# Shaping a nanobody against a winged helix-turn-helix domain

The target is a winged helix-turn-helix domain from Prevotella, possibly one part of a larger protein. The site is mostly helical and mixes aromatic side chains with small, polar and charged residues.

Target sequence: MVEKKNVTKTTTKRTATKKACVKKAPVKVDLSSENVGFKAGDVYNALVAENRGLAVSEIAKTANISIEEAYLGIGWLLKEGKINSEDEKLVLA

Starting nanobody (VHH): QVQLVESGGGLVQAGDSLRLACAASGIAFSVYVMGWFRQAPGKEREYIARIDAGDGRTYYADSVKGRYTISRDNAKNTAYLQMNSLKPEDTANYYCAAQFDILDSDREKFYRYWGQGTQVTVSS

A model of the two together, with the target as the first chain:
């Protein structure tokens, strides 16, 4: 639970009376160059381990990182030509 | 689970040689830059050497150049540090580290994965 807070102004997809929303700064992705490298490696490792194309959600789950963090790594790997996008999945190049 | 496990540390005499190994698991080892760092008591951790993933090019800190050799065996997922002509000032805890091959840097903040360290003590 640590860093997660619910924003309260919100209704209710949950309709929980005890609501709801992070009010102070949502969790932000670390945009440092070292973290981009870390997440690129995490994404690459997940694709190697599964040895098949993976959707972004599958990459995030396999690598145990957030979706946002997976996109950091994916963007770099695509730019570097280490992976390709095929049918909404990422594959090793 | 990524693991880097150093081995080969110990107590030796000045002038001796020692070979450290770093066994890696849980990463695509052949695409990671491997590095060695050391930390003497009361000092900041310092960069010693690194070996690139692609061309296997090696780099060394001035303090160890000519005495240390870094190498890798991708088939065994292992990096090595051969240390020759050891001096008492080489006494330190030695760490291997790995960074994905994006930044070619000596700086420890770019290394994602770290071993627990192996102690090398060089007596005079």
């Amino acid at each position: 639970m640590v860093e997660k807070k619910n924003v309260t102004k919100t209704t209710t997809k949950r309709t929980a009376t005890k609501k709801a929303c992070v009010k102070k700064a949502p969790v932000k992705v670390d945009l440092s160059s070292e973290n981009v490298g870390f997440k690129a490696g995490d994404v690459y490792n997940a694709l190697v381990a599964e040895n098949r194309g993976l959707a972004v959600s599958e990459i995030a789950k396999t690598a145990n990182i957030s979706i946002e963090e997976a996109y950091l790594g994916i963007g770099w790997l695509l730019k570097e030509g280490k992976i390709n996008s095929e049918d909404e999945k990422l594959v090793l190049a | 689970q990524v693991q880097l496990v150093e081995s080969g540390g110990g107590l030796v005499q000045a002038g001796d040689s020692l070979r450290l190994a770093c066994a890696a698991s849980g990463i695509a080892f052949s695409v990671y830059v491997m590095g060695w760092f050391r930390q003497a008591p009361g000092k900041e951790r310092e960069y010693i050497a690194r070996i690139d993933a692609g061309d296997g090019r090696t780099y060394y800190a001035d303090s160890v150049k000519g005495r240390y050799t870094i190498s890798r065996d991708n088939a065994k997922n292992t990096a090595y540090l051969q240390m020759n002509s050891l001096k008492p000032e080489d006494t330190a805890n030695y760490y291997c580290a790995a960074q994905f091959d994006i930044l070619d840097s000596d700086r420890e903040k770019f290394y994602r994965y770290w071993g627990q360290g192996t102690q090398v003590t060089v007596s005079s």

Every structure and binding outcome here is computed, not measured. Numbering runs sequentially along each chain and follows no antibody scheme. Residues belong to the nanobody unless labelled as the target's. Each round alters the incumbent, the best design so far, and is judged against it.

## The surface around target Tyr44

Round 1 makes two changes, Val31→Tyr in the CDR1 loop and Phe100→Trp in CDR3. Val31 rests on target Tyr44, while Phe100 lies against target Ala40, Gly41, Tyr44, Leu77 and Lys82. The pair is predicted to boost binding and is kept. Tyr31 also reaches target Lys82, and Trp100 adds contact with target Gly37 and a hydrogen bond to target Glu80. Both larger side chains may contribute.

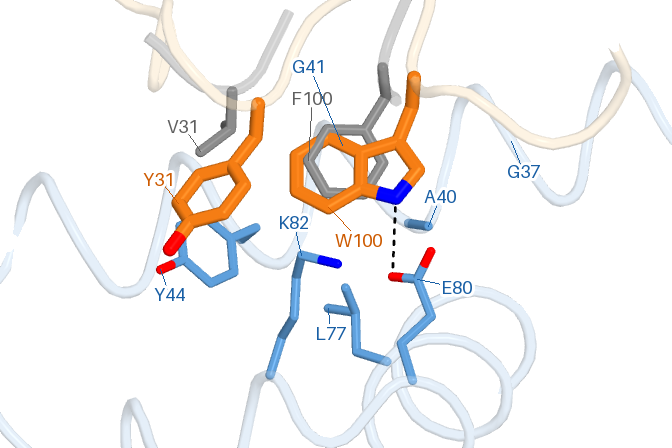
Val31→Tyr and Phe100→Trp, with old side chains gray, new ones orange, and target residues including Tyr44, Glu80 and Lys82 blue. The close-ups each come from a single predicted structure, whose polar contacts are dashed; some don't hold up in repeat predictions, and the text doesn't count them.

Round 2 tries Tyr31→Met, replacing the ring that touches target Tyr44 and Lys82. The variant is predicted to bind more tightly and becomes the incumbent. Met31 keeps both partners, although Trp100 loses touch with target Lys82. A flexible, nonpolar chain may fit here more easily than a rigid ring.

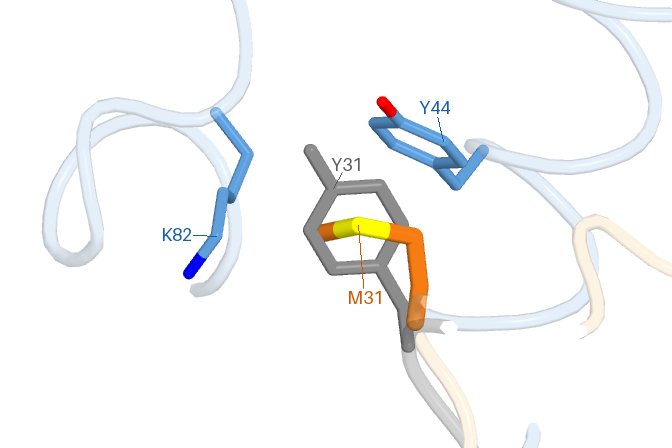
Tyr31→Met beside target Tyr44 and Lys82.

## The polar patch at target Asp42 and Asn45

In round 3, Tyr113→Thr replaces a CDR3 residue that hydrogen-bonds to target Asp42. The predicted effect is strongly negative, so Tyr113 stays. No reliable bound arrangement emerges, which leaves the cause uncertain, but threonine has neither the reach nor the bulk of tyrosine.

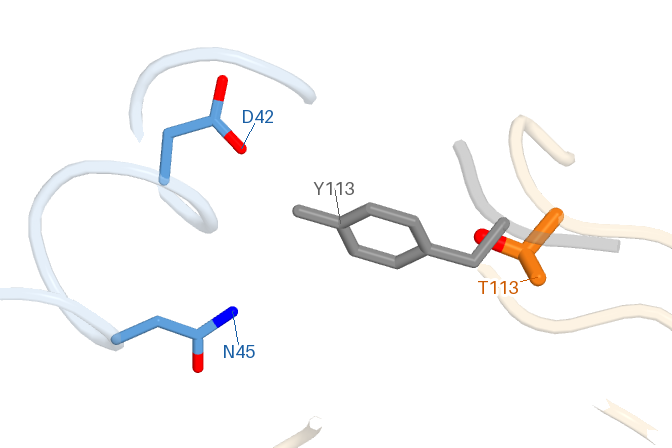
Tyr113→Thr near target Asp42 and Asn45.

Round 4 combines Ala28→Thr in CDR1 with Leu103→Ile in CDR3. Ala28 sits against target Tyr44 and hydrogen-bonds through its backbone to target Asn45, while Leu103 grazes target Ser33. This design is predicted to bind far more weakly and is set aside.

Thr28 only brushes target Asn45 and Val48, and its neighbours Ile27, Met31 and Tyr32 also lose interactions. CDR3 gains some, including Ile103 against target Gly37 and Trp76. Branched threonine may crowd CDR1 away from the helix, though the paired changes obscure the cause.

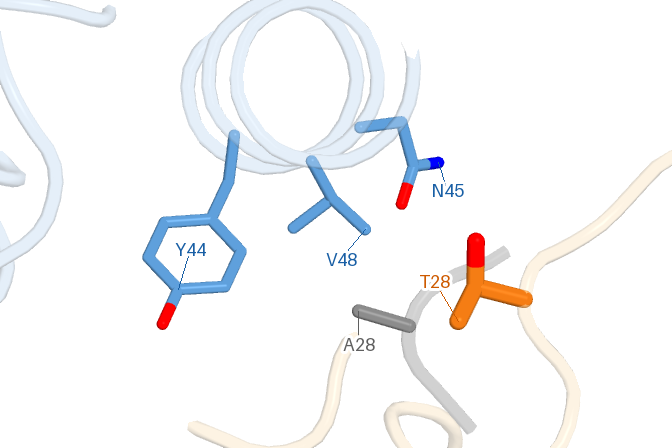
Ala28→Thr with target Tyr44, Asn45 and Val48.

## CDR2 and the middle of CDR3

Round 5 introduces Gly54→Asp at a CDR2 position with no persistent target contact. The predicted effect is positive, and Asp54 is carried forward. It makes no persistent contact either, so the interface does not explain the gain.

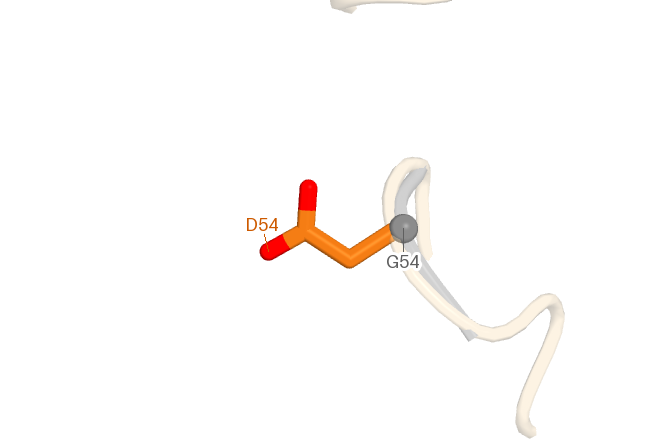
Gly54→Asp, with no target residue near enough to draw.

Round 6 makes the reversion Trp100→Phe. The tryptophan touches target Gly37, Ala40, Gly41, Tyr44 and Leu77 and hydrogen-bonds to target Glu80. The change is predicted to diminish binding, and Trp100 remains. Phe100 gives up target Gly37 and Glu80, and Tyr32 loses its bond to the backbone of target Gly41. Tryptophan's broader ring and its NH donor probably both suit this hollow.

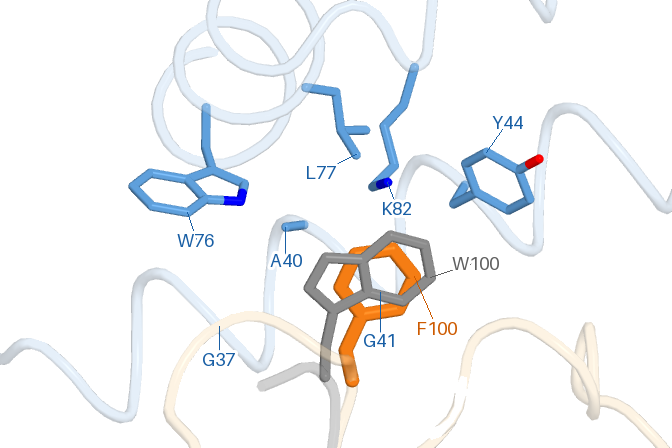
Trp100→Phe among target residues including Gly37, Gly41, Tyr44 and Leu77.

Round 7 joins Trp100→Phe, in the same hollow, with Arg107→Ser and Arg112→Gln, also in CDR3. Arg107 has no regular target partner. Arg112 lies on target Phe38 and forms a salt bridge with target Asp42, close to the like charge of target Lys39. The trio is predicted to bind more weakly and is dropped. Gln112 keeps target Phe38 and hydrogen-bonds to target Asp42, while Phe100 again lacks the bond to target Glu80. Given round 6, losing tryptophan could be explanation enough.

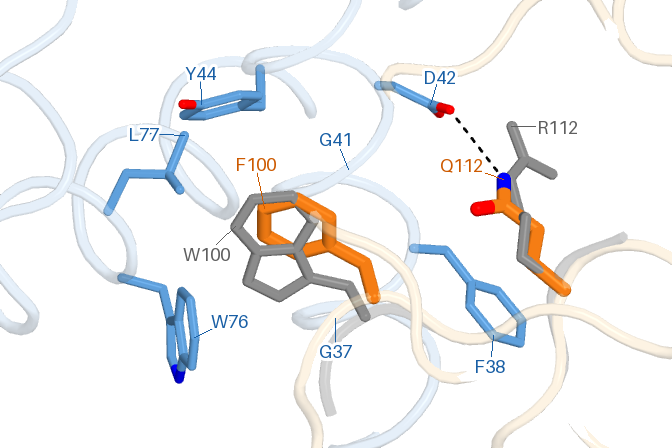
Trp100→Phe and Arg112→Gln with target residues including Phe38, Asp42 and Tyr44.

## Along the helix from target Glu34 to Asn45

Round 8 pairs Gly26→Arg in CDR1 with Phe110→Gln in CDR3. Gly26 skims target Asn45, and Phe110 leans on target Ser33 and Glu34. Predicted binding is essentially unchanged, so the incumbent stands. Arg26 finds no lasting partner, and Gln110 retains target Glu34. Lys109 gains a salt bridge to that glutamate while Ile27 leaves target Asn45, so gains and losses may cancel.

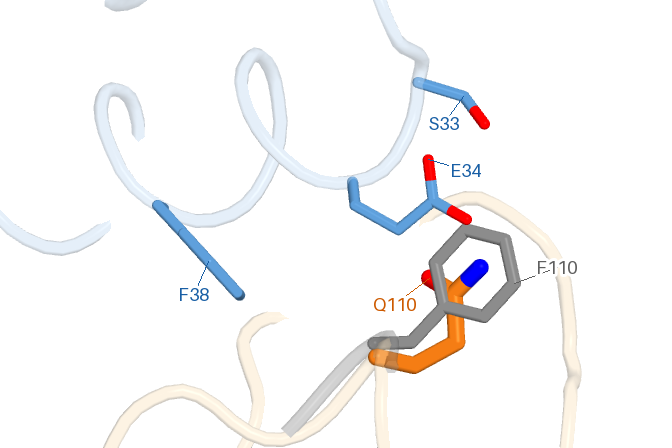
Phe110→Gln beside target Ser33, Glu34 and Phe38.

Round 9 tests Tyr32→Met in CDR1. The tyrosine rests against target Asn45 and hydrogen-bonds both to it and to the backbone of target Gly41. The change is predicted to diminish binding sharply and is discarded. The complex cannot be modelled with confidence, plausibly because methionine supplies neither the ring nor the hydroxyl.

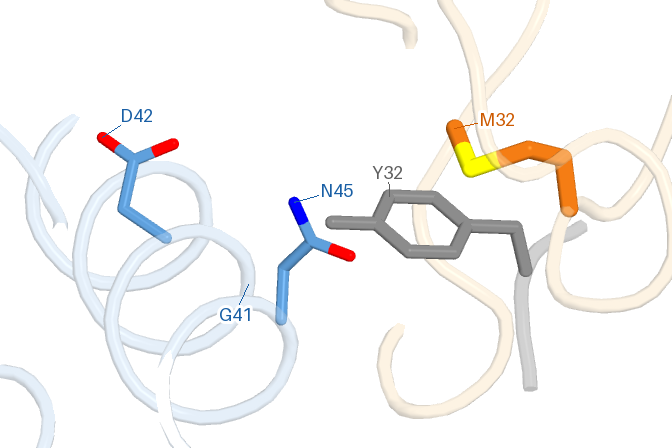
Tyr32→Met near target Gly41, Asp42 and Asn45.

In round 10, Arg112→Asn replaces the arginine that contacts target Phe38 and pairs with target Asp42. The variant is predicted to bind much more weakly and is not kept. Asn112 still touches target Phe38 but makes no bond to target Asp42. Glutamine, equally neutral but one carbon longer, makes that bond in round 7, suggesting that reach matters more than charge.

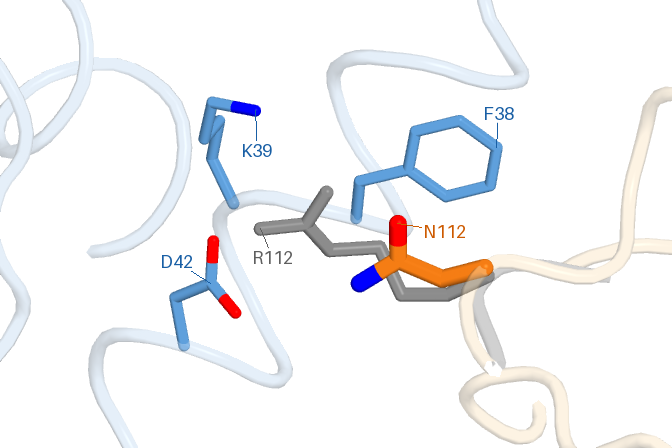
Arg112→Asn with target Phe38, Lys39 and Asp42.

Round 11 applies Tyr32→Thr to the residue bonded to target Gly41 and Asn45. The predicted effect is severely negative, and Tyr32 is retained. As with methionine, the nanobody has no dependable placement. A hydroxyl on a short side chain apparently cannot stand in for one at the tip of a ring.

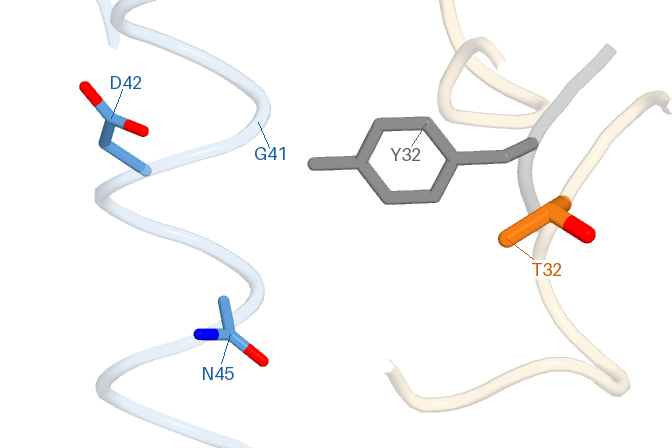
Tyr32→Thr near target Gly41, Asp42 and Asn45.

Round 12 brings together Gln99→Ala, Arg107→Ser and Arg112→Gln in CDR3. Of the old residues, only Arg112 consistently engages the target, at Phe38 and Asp42 and near Lys39. The combination is predicted to boost binding, and all three changes enter the incumbent.

Gln112 holds target Phe38 and hydrogen-bonds to target Asp42. Asp101 and Leu103 now meet target Trp76, although Asp101 also nears the like charge of target Glu80. Tyr32 keeps only its hydrogen bond to target Asn45, and Trp100 leaves target Gly37. Less repulsion from target Lys39 or a resettled loop may help, but no single change can take the credit.

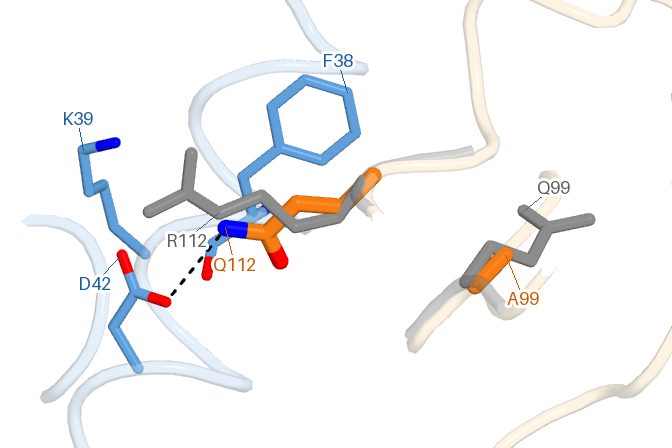
Arg112→Gln and Gln99→Ala with target Phe38, Lys39 and Asp42.

## The loops facing the target's aromatic residues

Round 13 makes Ala28→Ile, Tyr32→Thr and Asp101→Arg. Ala28 touches target Tyr44, both Ala28 and Tyr32 bond to target Asn45, and Asp101 lies on target Trp76 near target Glu80. The design is predicted to bind far more weakly and is rejected. It yields no trustworthy complex. Tyr32→Thr alone does the same in round 11, so little can be inferred about the other changes.

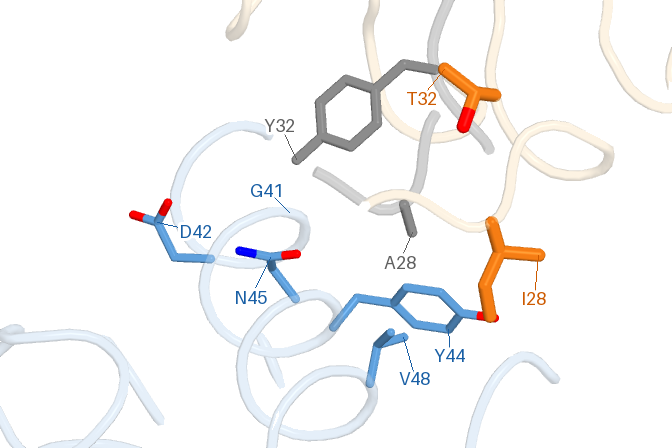
Ala28→Ile and Tyr32→Thr with target residues including Tyr44, Asn45 and Val48.

Round 14 tries Tyr111→Val at a CDR3 residue in only glancing contact with target Phe38. The predicted effect is negative, and the tyrosine stays. Val111 touches just as lightly, but Leu103 loses target Trp76, hinting that the ring supports the loop's shape.

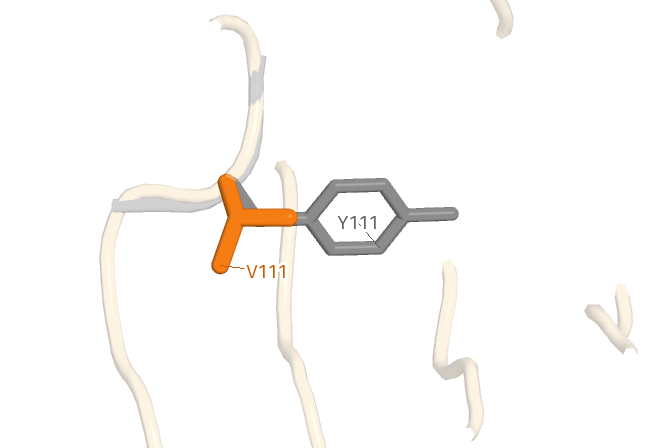
Tyr111→Val, with no target residue close enough to show.

Round 15 combines Phe110→Tyr with Tyr113→Phe. Phe110 contacts target Glu34, and Tyr113 hydrogen-bonds to target Asp42. The predicted effect is roughly neutral, and neither change is adopted. Tyr110 keeps its partner, Phe113 merely grazes target Asp42, and Tyr32 settles back against target Asn45. Beside round 3, this suggests that the ring at 113 matters more than its hydroxyl, although Tyr110 could be compensating.

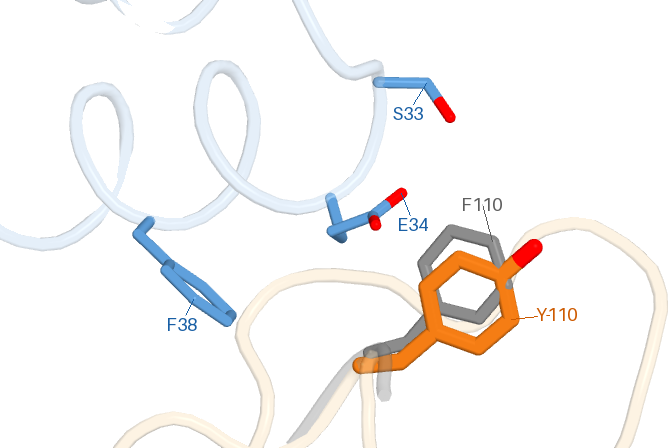
Phe110→Tyr beside target Ser33, Glu34 and Phe38.

Round 16 makes Leu103→Ile alone, where leucine rests on target Trp76. The change is predicted to diminish binding, so Leu103 remains. Ile103 leaves that ring and only skims target Ser33, while Trp100 regains target Gly37. Isoleucine does reach target Trp76 in round 4, so the likelier problem is how branching near the backbone suits the loop.

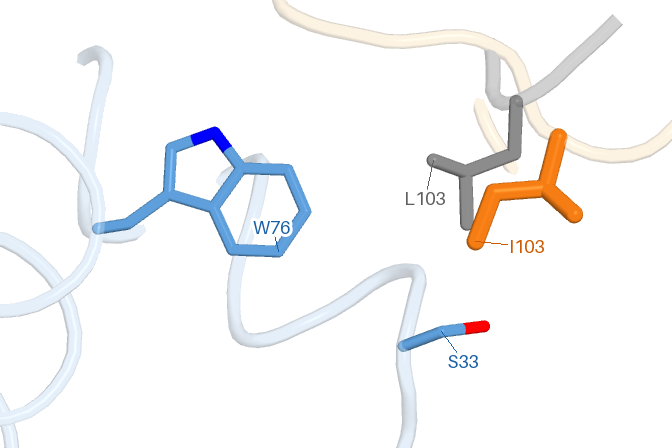
Leu103→Ile with target Ser33 and Trp76.

Round 17 couples Gly26→His with Trp100→Lys. Gly26 lightly touches target Asn45, while Trp100 covers target Ala40, Gly41, Tyr44 and Leu77 and bonds to target Glu80. The variant is predicted to bind much more weakly and is set aside, with no convincing bound structure. Lysine could in principle pair with the glutamate, but probably cannot replace the broad ring. A contribution from His26 cannot be excluded.

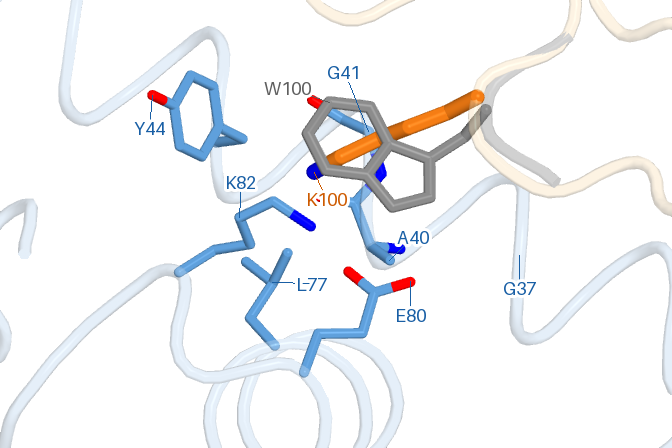
Trp100→Lys, laid onto the earlier design's pose, among target residues including Tyr44, Leu77 and Glu80.

## The whole interface

The best design is the incumbent from round 12, carrying Val31→Met, Gly54→Asp, Gln99→Ala, Phe100→Trp, Arg107→Ser and Arg112→Gln. It is predicted to bind far more tightly than the starting nanobody, and its interface is modelled with confidence.

Final sequence: QVQLVESGGGLVQAGDSLRLACAASGIAFSMYVMGWFRQAPGKEREYIARIDADDGRTYYADSVKGRYTISRDNAKNTAYLQMNSLKPEDTANYYCAAAWDILDSDSEKFYQYWGQGTQVTVSS

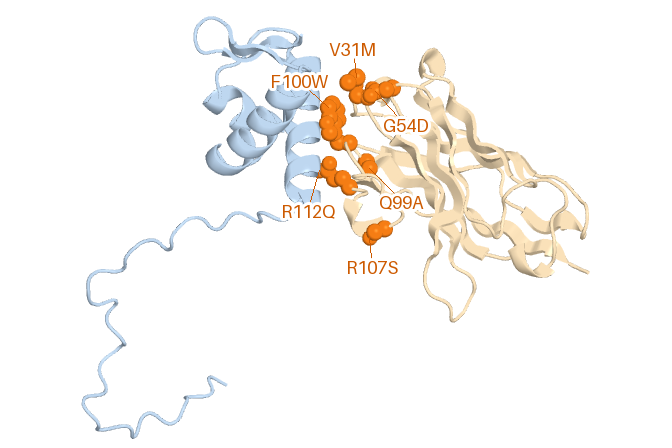
The final complex, with the target pale blue, the nanobody pale orange and side chains that differ from the start as orange spheres.

The predictions favor tryptophan at nanobody position 100, covering the surface between target Tyr44 and Leu77 and bonding to target Glu80. In CDR1 they favor Tyr32 at target Asn45, flexible Met31 against target Tyr44 and Lys82, and probably a small residue at 28. Position 112 appears to need a polar side chain long enough to reach target Asp42, with aromatic rings beside it at 111 and 113. Leucine is preferred at 103, against target Trp76, and Asp54 helps for reasons the contacts do not reveal.

Positions 26 and 110 appear more tolerant, though they change only in combinations. The changes to avoid, by these predictions, are removing the rings at 32, 100, 111 or 113, shortening 112 to asparagine, and placing a branch near the backbone at 103 or, less certainly, at 28.